# Reading a nanobody interface on Colicin D

The surface of Colicin D that this nanobody covers combines helix, strands and connecting loops, with both greasy and charged side chains.

Target: MLDINFGKMELLHSYQKHGLNKTKIVEALETGIKDIVPGKQSHTLIYTMNYTTIVVDKDNNFLTAYKTSEQQYNTKKIKSLNGGK

Starting nanobody: QVQLQESGGGLVQAGGSLRLSCAASGTISSISSMGWYRQAPGKERELVASISSDGRTNYADSVKGRFTISRDNAKNTVYLQMNSLKPEDTAVYYCAVFIFVTGRRITLRRYWGQGTQVTVSS

Here is the predicted structure of the unmutated complex.
């Protein structure tokens, strides 16, 4: 079950750092989810079909979002298959 | 609480067409996007098509030019017109809906339908 809780401060911080506001993050999720993989510190990374990465914590609170190039996604996918090498 | 009612699946010969429907009902604050995923035996569930609240669409490469997603916002219903069907399209098709839920925080929540079988014979 995918539930993502959005806090105002996290949305503002993500916008200031990466230039993606709430509208862009919702647009990314609306394209569809390509992968959901574990991240550092029990975070979860959600890759969307338009190559946006959405990071949530262990309680599914939104932390940040940023654009991920197709090349960067393919590199991360290869590392995941090889055990994070 | 949200209920999704899927319909329109079935058996069809290759080259044929089907139209899937999915109606969302219940306690609905605001529907963001609607879409269709599919899962063939032994494979992972994959996105087929999605449509945003303002009508923007996205398609898997394997269905582009053959499938068309649309939505009727007044009825909270999403449709998938599937043309030129191939045996490789055989799968259980699942409706998915993203809904904003208002509470202590704003939550974007994804709901799934029960699935409808599409079988394309050669």
């Amino acid at each position: 079950m995918l539930d993502i809780n959005f806090g105002k401060m996290e949305l503002l911080h993500s916008y200031q750092k990466h230039g993606l506001n709430k509208t862009k993050i919702v647009e990314a999720l609306e394209t569809g989810i390509k992968d959901i993989v574990p991240g550092k510190q029990s975070h979860t990374l959600i890759y969307t079909m338009n190559y946006t990465t959405i990071v949530v914590d262990k309680d599914n609170n939104f932390l940040t979002a940023y654009k991920t190039s197709e090349q960067q996604y393919n590199t991360k996918k290869i590392k995941s298959l090889n055990g994070g090498k | 609480q949200v209920q999704l009612q899927e319909s329109g699946g079935g058996l069809v010969q290759a080259g044929g067409s089907l139209r899937l429907s999915c109606a969302a009902s219940g306690t609905i604050s605001s529907i963001s996007s609607m879409g269709w995923y599919r899962q063939a035996p032994g494979k992972e569930r994959e996105l087929v098509a999605s449509i945003s609240s303002d009508g923007r669409t996205n398609y898997a490469d394997s269905v582009k030019g053959r499938f068309t997603i649309s939505r009727d916002n007044a009825k909270n219903t999403v449709y998938l017109q599937m043309n030129s069907l191939k045996p490789e399209d055989t799968a259980v098709y699942y409706c998915a809906v993203f809904i904003f839920v208002t509470g202590r925080r704003i939550t974007l929540r994804r709901y799934w339908g029960q699935g409808t079988q599409v079988t394309v014979s050669s």

Every structure and outcome here is a computational prediction, and none comes from an assay. Numbering runs sequentially along each chain, not by an antibody scheme. Edits are always to the binder, and each variant is made from and compared with the incumbent, the best design so far. At the start, the only steady contact is binder F98 against target I33.

## CDR2 and the base of CDR3

Problem: What does S52T/N58Q do in CDR2?

Solution: It ranks worse. Binder S52 has no steady partner and N58 only grazes target M49. With both enlarged, no reliable pose emerges, and neither edit can be singled out.

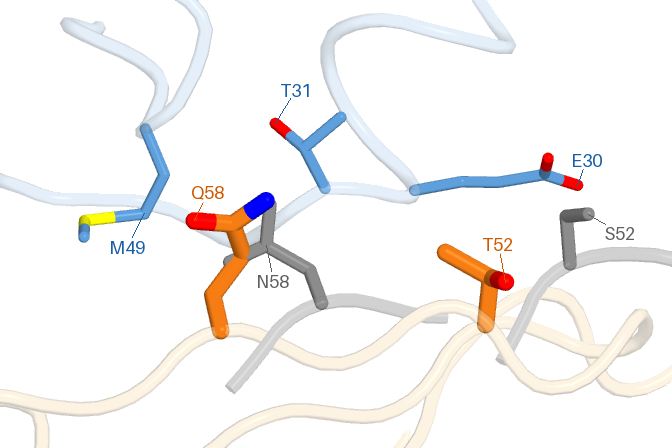
S52T/N58Q near target E30, T31 and M49, with old side chains gray, new ones orange and target residues blue. The close-ups each come from a single predicted structure, whose polar contacts are dashed; a bond that most other predictions lack is treated as absent in the text.

Problem: How does R56S, removing a CDR2 charge, fare?

Solution: Predicted affinity falls. The pose becomes uncertain, although binder R56 has no consistent contact to lose, so the contacts leave this unexplained.

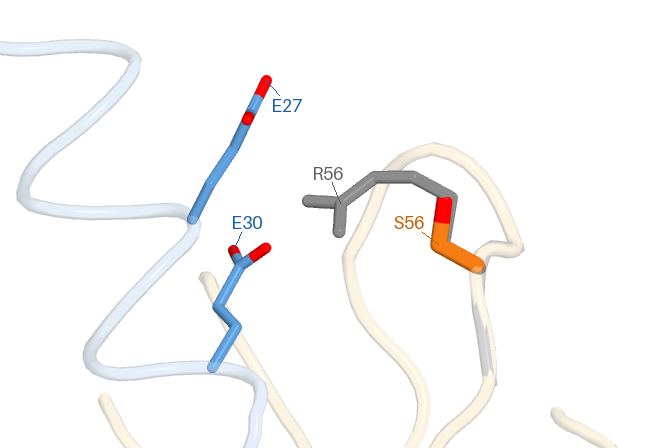
R56S, overlaid on the earlier pose, near target E27 and E30.

Problem: What follows from S50H/F98K, in CDR2 and CDR3?

Solution: It is inferior by the score, with no dependable pose. Binder S50 has no steady partner, while lysine puts a charge where F98 meets hydrophobic target I33. Either edit could be responsible.

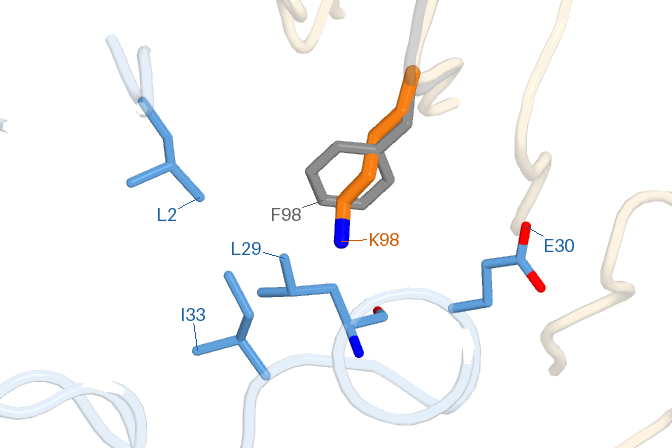
F98K, overlaid on the earlier pose, near target L2, L29, E30 and I33.

Problem: And S52E/F98M, in the same loops?

Solution: Computed binding goes down and the placement is unresolved. Methionine stays hydrophobic but replaces the ring touching target I33, while glutamate charges a position that had no regular contact. Their effects cannot be separated.

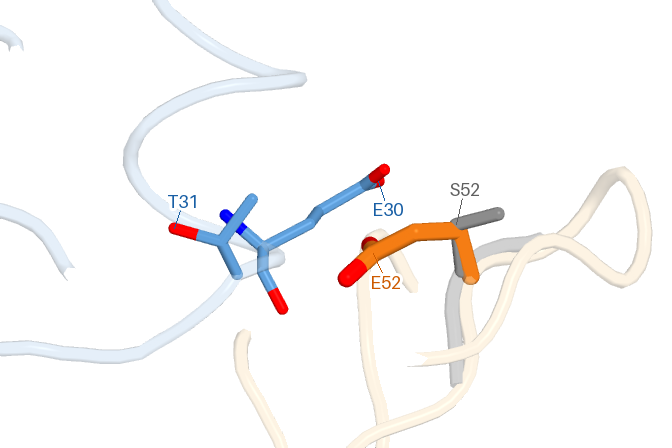
S52E, overlaid on the earlier pose, near target E30 and T31.

Problem: What about F98L/R110Q, both in CDR3?

Solution: It ranks better and becomes the incumbent. The pose shifts: binder L98 rests on target L29 instead of I33, and position 110, previously unengaged, lies against target L2 with a backbone-to-backbone hydrogen bond. Binder S32 meets target E30, binder Y37 bonds to target I33's backbone, and binder L47 contacts target M49. The credit belongs to the pair.

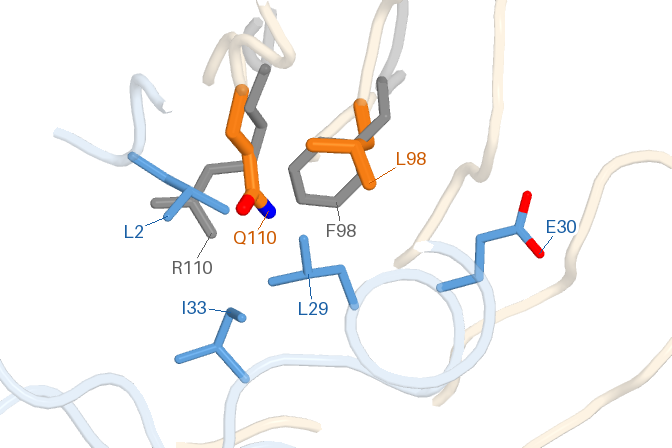
F98L/R110Q near target L2, L29, E30 and I33.

## Around CDR1 and CDR2

Problem: How does R56Y in CDR2 compare?

Solution: It ranks far worse. In the incumbent, binder R56 forms a salt bridge with target E30. Tyrosine cannot supply that charge, which may be why no clear pose remains.

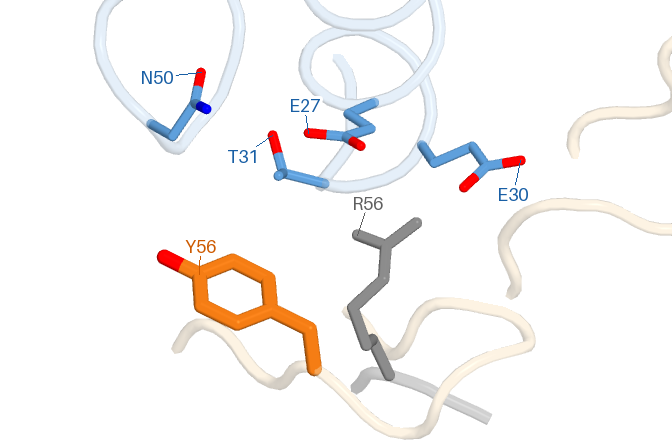
R56Y near target E27, E30, T31 and N50.

Problem: What does S33R/I106F do, in CDR1 and CDR3?

Solution: Predicted affinity falls sharply, and the pose is unreliable. Binder S33 sits against target E30, and binder I106 pairs backbones with target F6. Either bulkier replacement might crowd its site.

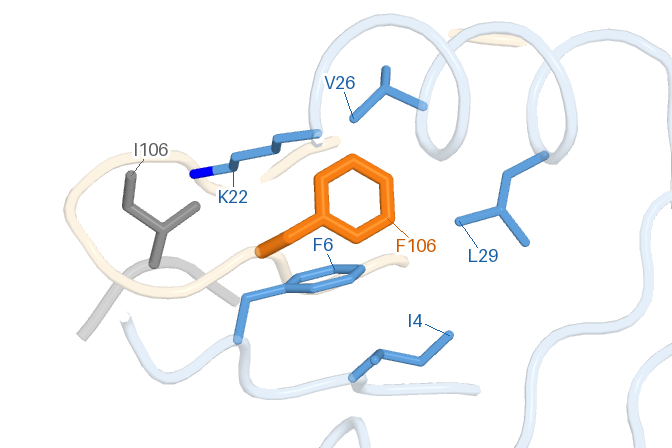
I106F near target I4, F6, K22, V26 and L29.

Problem: What happens with S33G in CDR1?

Solution: It is superior by the score and is carried forward. Serine's packing against target E30 gives way to a hydrogen bond from the glycine backbone. Binder S53 adds backbone and side-chain bonds to that glutamate, and binder S50 meets target T31, though binder S32 loses its packing on target E30. Removing the side chain probably lets the loops settle closer.

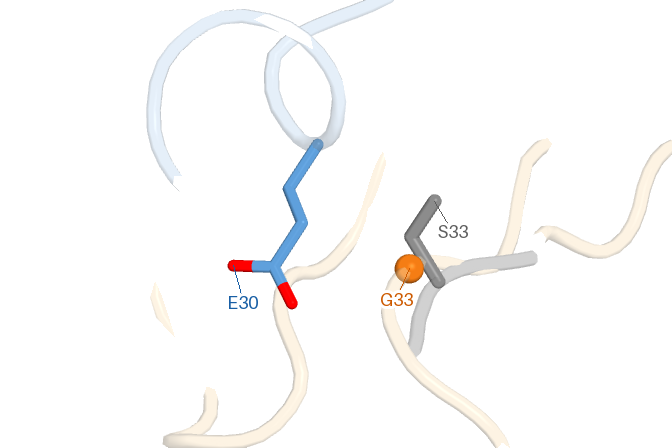
S33G near target E30.

Problem: How does S52R/L108I fare, in CDR2 and CDR3?

Solution: Computed binding goes down steeply. Binder R52 still touches target E30, and binder I108 keeps its contacts with target I4 and L29 while adding F6. Binder L98 also reaches target E30. However, binder S50 loses its packing on target T31, and binder S53 its backbone bond to target E30, suggesting a disturbed CDR2.

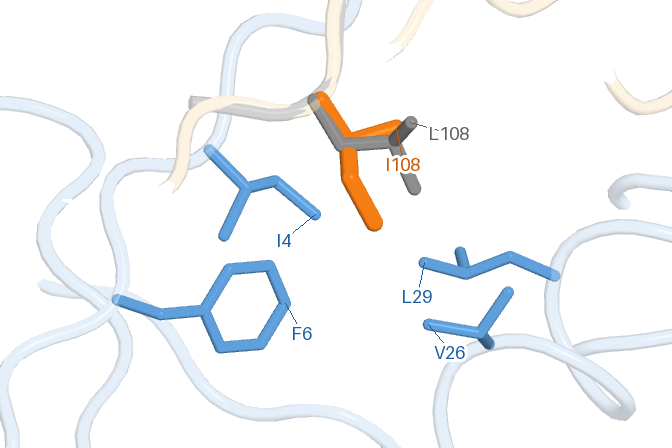
L108I near target I4, F6, V26 and L29.

Problem: What does N58H change in CDR2?

Solution: The edit is predicted to be neutral, so the incumbent stays. A hydrogen bond to target T31's backbone is traded for packing against target M49, apparently an even exchange.

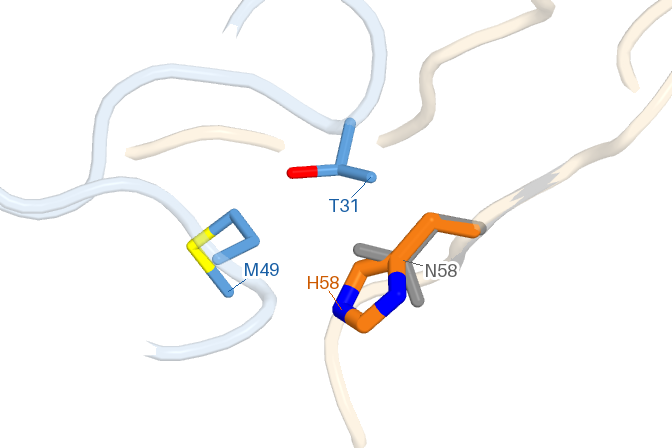
N58H near target T31 and M49.

Problem: What about S52T/Q110R, which restores a CDR3 arginine?

Solution: It ranks about level and is not kept. Binder T52 still touches target E30, and R110 retains both contacts with target L2, as suits a backbone interaction. Binder S32 gains packing on target E30, while binder S50 loses a bond to its backbone. Glutamine therefore seems dispensable at 110.

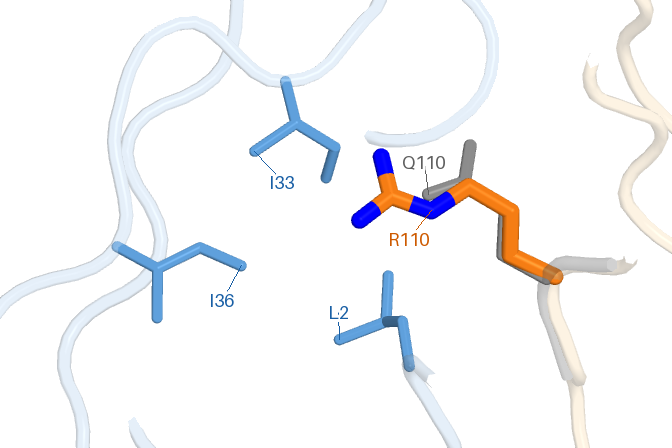
Q110R near target L2, I33 and I36.

Problem: How does S50L in CDR2 fare?

Solution: It is far inferior by the score. Binder S50 hydrogen-bonds to the backbone of target E30 and T31. Leucine, larger and lacking a hydroxyl, instead touches target M49 in a different pose. This site appears to need something small and polar.

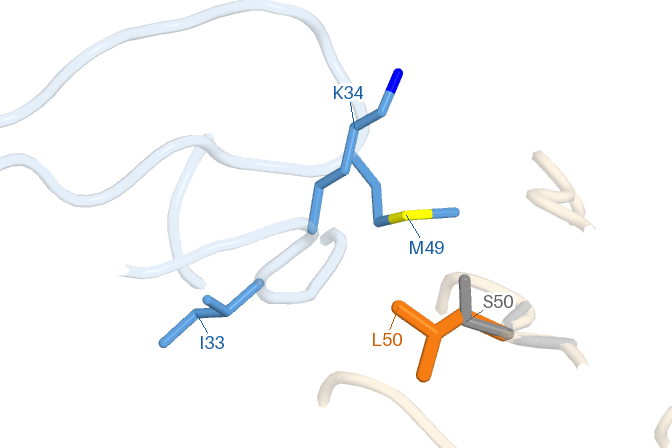
S50L near target I33, K34 and M49, with the old binder overlaid on the new pose.

## Along CDR3 and its neighboring loops

Problem: What does L108M do in CDR3?

Solution: Predicted affinity holds steady, and leucine stays. Methionine preserves the backbone bond with target I4 and packing on target L29, and also reaches target F6 and V26. More contacts need not mean a better rank.

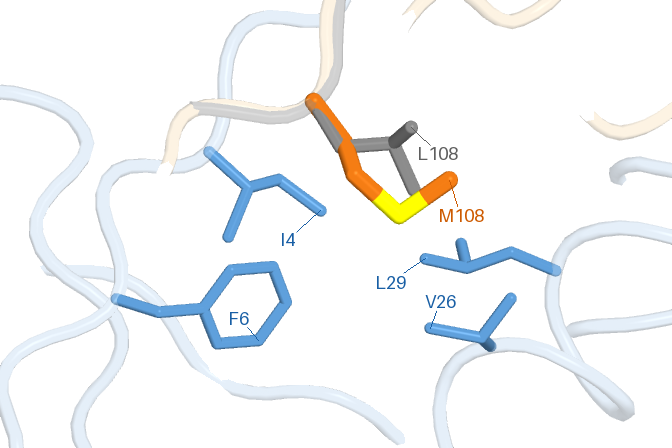
L108M near target I4, F6, V26 and L29.

Problem: What follows from T102D in CDR3?

Solution: It is predicted to be beneficial and joins the incumbent. Neither residue steadily touches the target, so the effect is presumably indirect, perhaps through loop shape. Binder F100 now packs against target K22, and binder R105's backbone bonds to that lysine. Binder L108 switches from target L29 to F6.

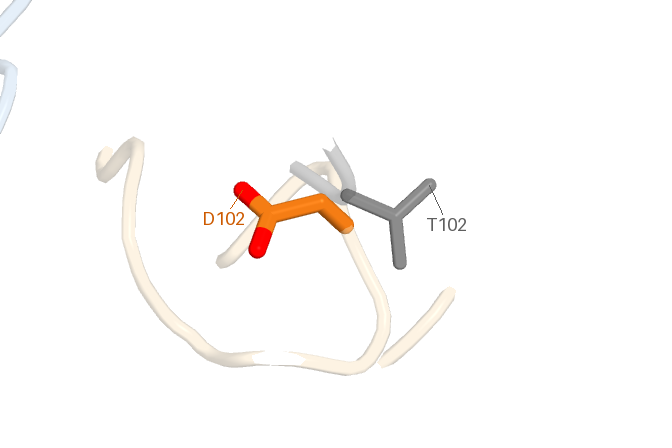
T102D, with no target residue close enough to draw.

Problem: How does S32R/R56G, moving an arginine from CDR2 to CDR1, compare?

Solution: It ranks far worse. Binder R32 replaces a hydrogen bond to target E30 with a salt bridge and also touches target V26. But G56 forfeits the arginine's salt bridge, by now with target E27, and binder S50, N58 and F100 lose contacts. The new charge pair evidently cannot compensate, though neither edit is isolated.

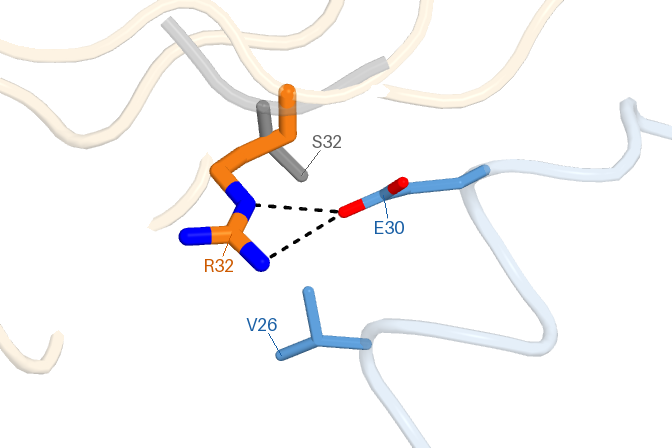
S32R near target V26 and E30.

Problem: What about N58Y in CDR2?

Solution: Computed binding is essentially unchanged, and asparagine stays. Like histidine, tyrosine gives up the bond to target T31's backbone and leans on target M49.

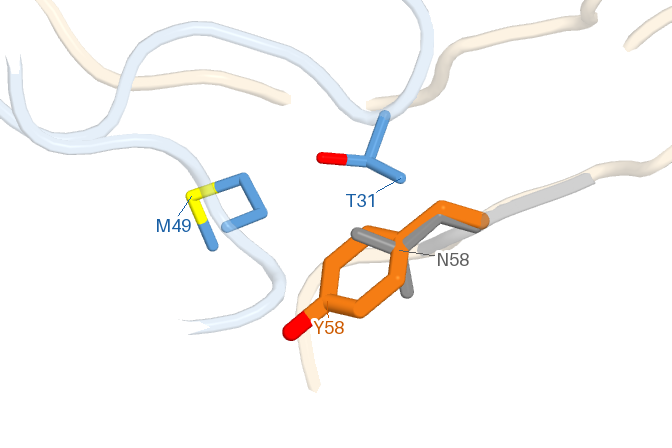
N58Y near target T31 and M49.

Problem: What does R105W do in CDR3?

Solution: It is predicted to be strongly deleterious, leaving no trustworthy pose. Binder R105 bonds to target K22 through its backbone, which tryptophan also has, so that contact alone does not explain the loss.

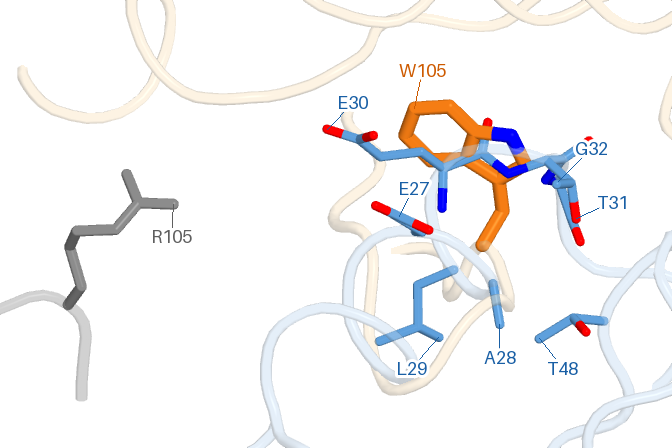
R105W, overlaid on the earlier pose, near target E27, L29, E30 and T31.

Problem: How does L98G in CDR3 fare?

Solution: Predicted affinity falls a long way, and the pose is undefined. Glycine removes the side chain lying against target L29, probably leaving a gap and loosening the loop.

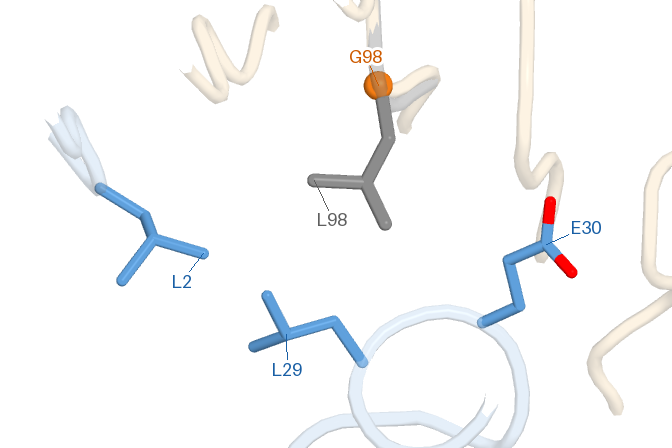
L98G, overlaid on the earlier pose, near target L2, L29 and E30.

Problem: What does L108I do alone in CDR3?

Solution: It ranks about the same and is not kept. Isoleucine retains the bond with target I4 and packing on target F6, though binder F100 loses target K22. This points to S52R as the likelier problem in S52R/L108I, although the incumbent has since changed.

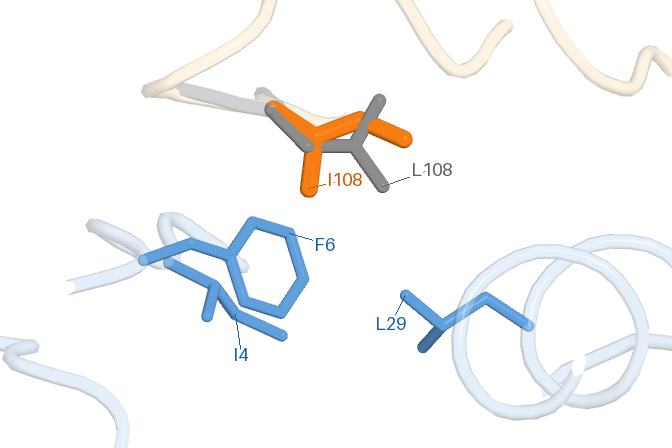
L108I near target I4, F6 and L29.

## The whole interface

The best design carries S33G/F98L/T102D/R110Q. It ranks far better than the start, and its interface is predicted with confidence.

Final nanobody: QVQLQESGGGLVQAGGSLRLSCAASGTISSISGMGWYRQAPGKERELVASISSDGRTNYADSVKGRFTISRDNAKNTVYLQMNSLKPEDTAVYYCAVLIFVDGRRITLRQYWGQGTQVTVSS

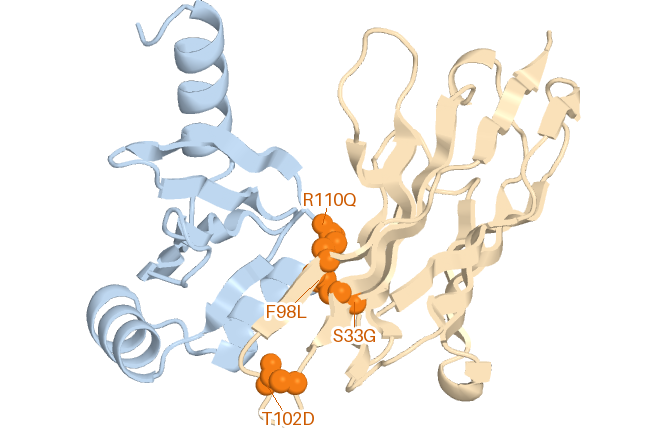
The final complex, with the target pale blue, the binder pale orange and changed side chains as orange spheres.

The predictions favor a CDR3 that runs alongside the target's first strand, with binder I106, L108 and Q110 pairing backbones with target F6, I4 and L2. Binder R109 adds a salt bridge to target D3. Hydrophobic side chains cover the adjoining patch: binder L98 on target L29, and binder F100 on target F6, K22 and V26. In the framework, binder Y37 and L47 cover target I33 and M49.

Around target E30 and T31, the predictions favor small residues: glycine at binder 33 and serines at 32, 50, 52 and 53. Arginine at binder 56 suits the nearby glutamates, and aspartate at 102 helps without direct contact.

Binder 58 tolerates histidine or tyrosine, 108 methionine or isoleucine, and 110 apparently arginine. The predictions argue against bulk at binder 50 and probably 52, losing the charge at 56, glycine at 98 and tryptophan at 105.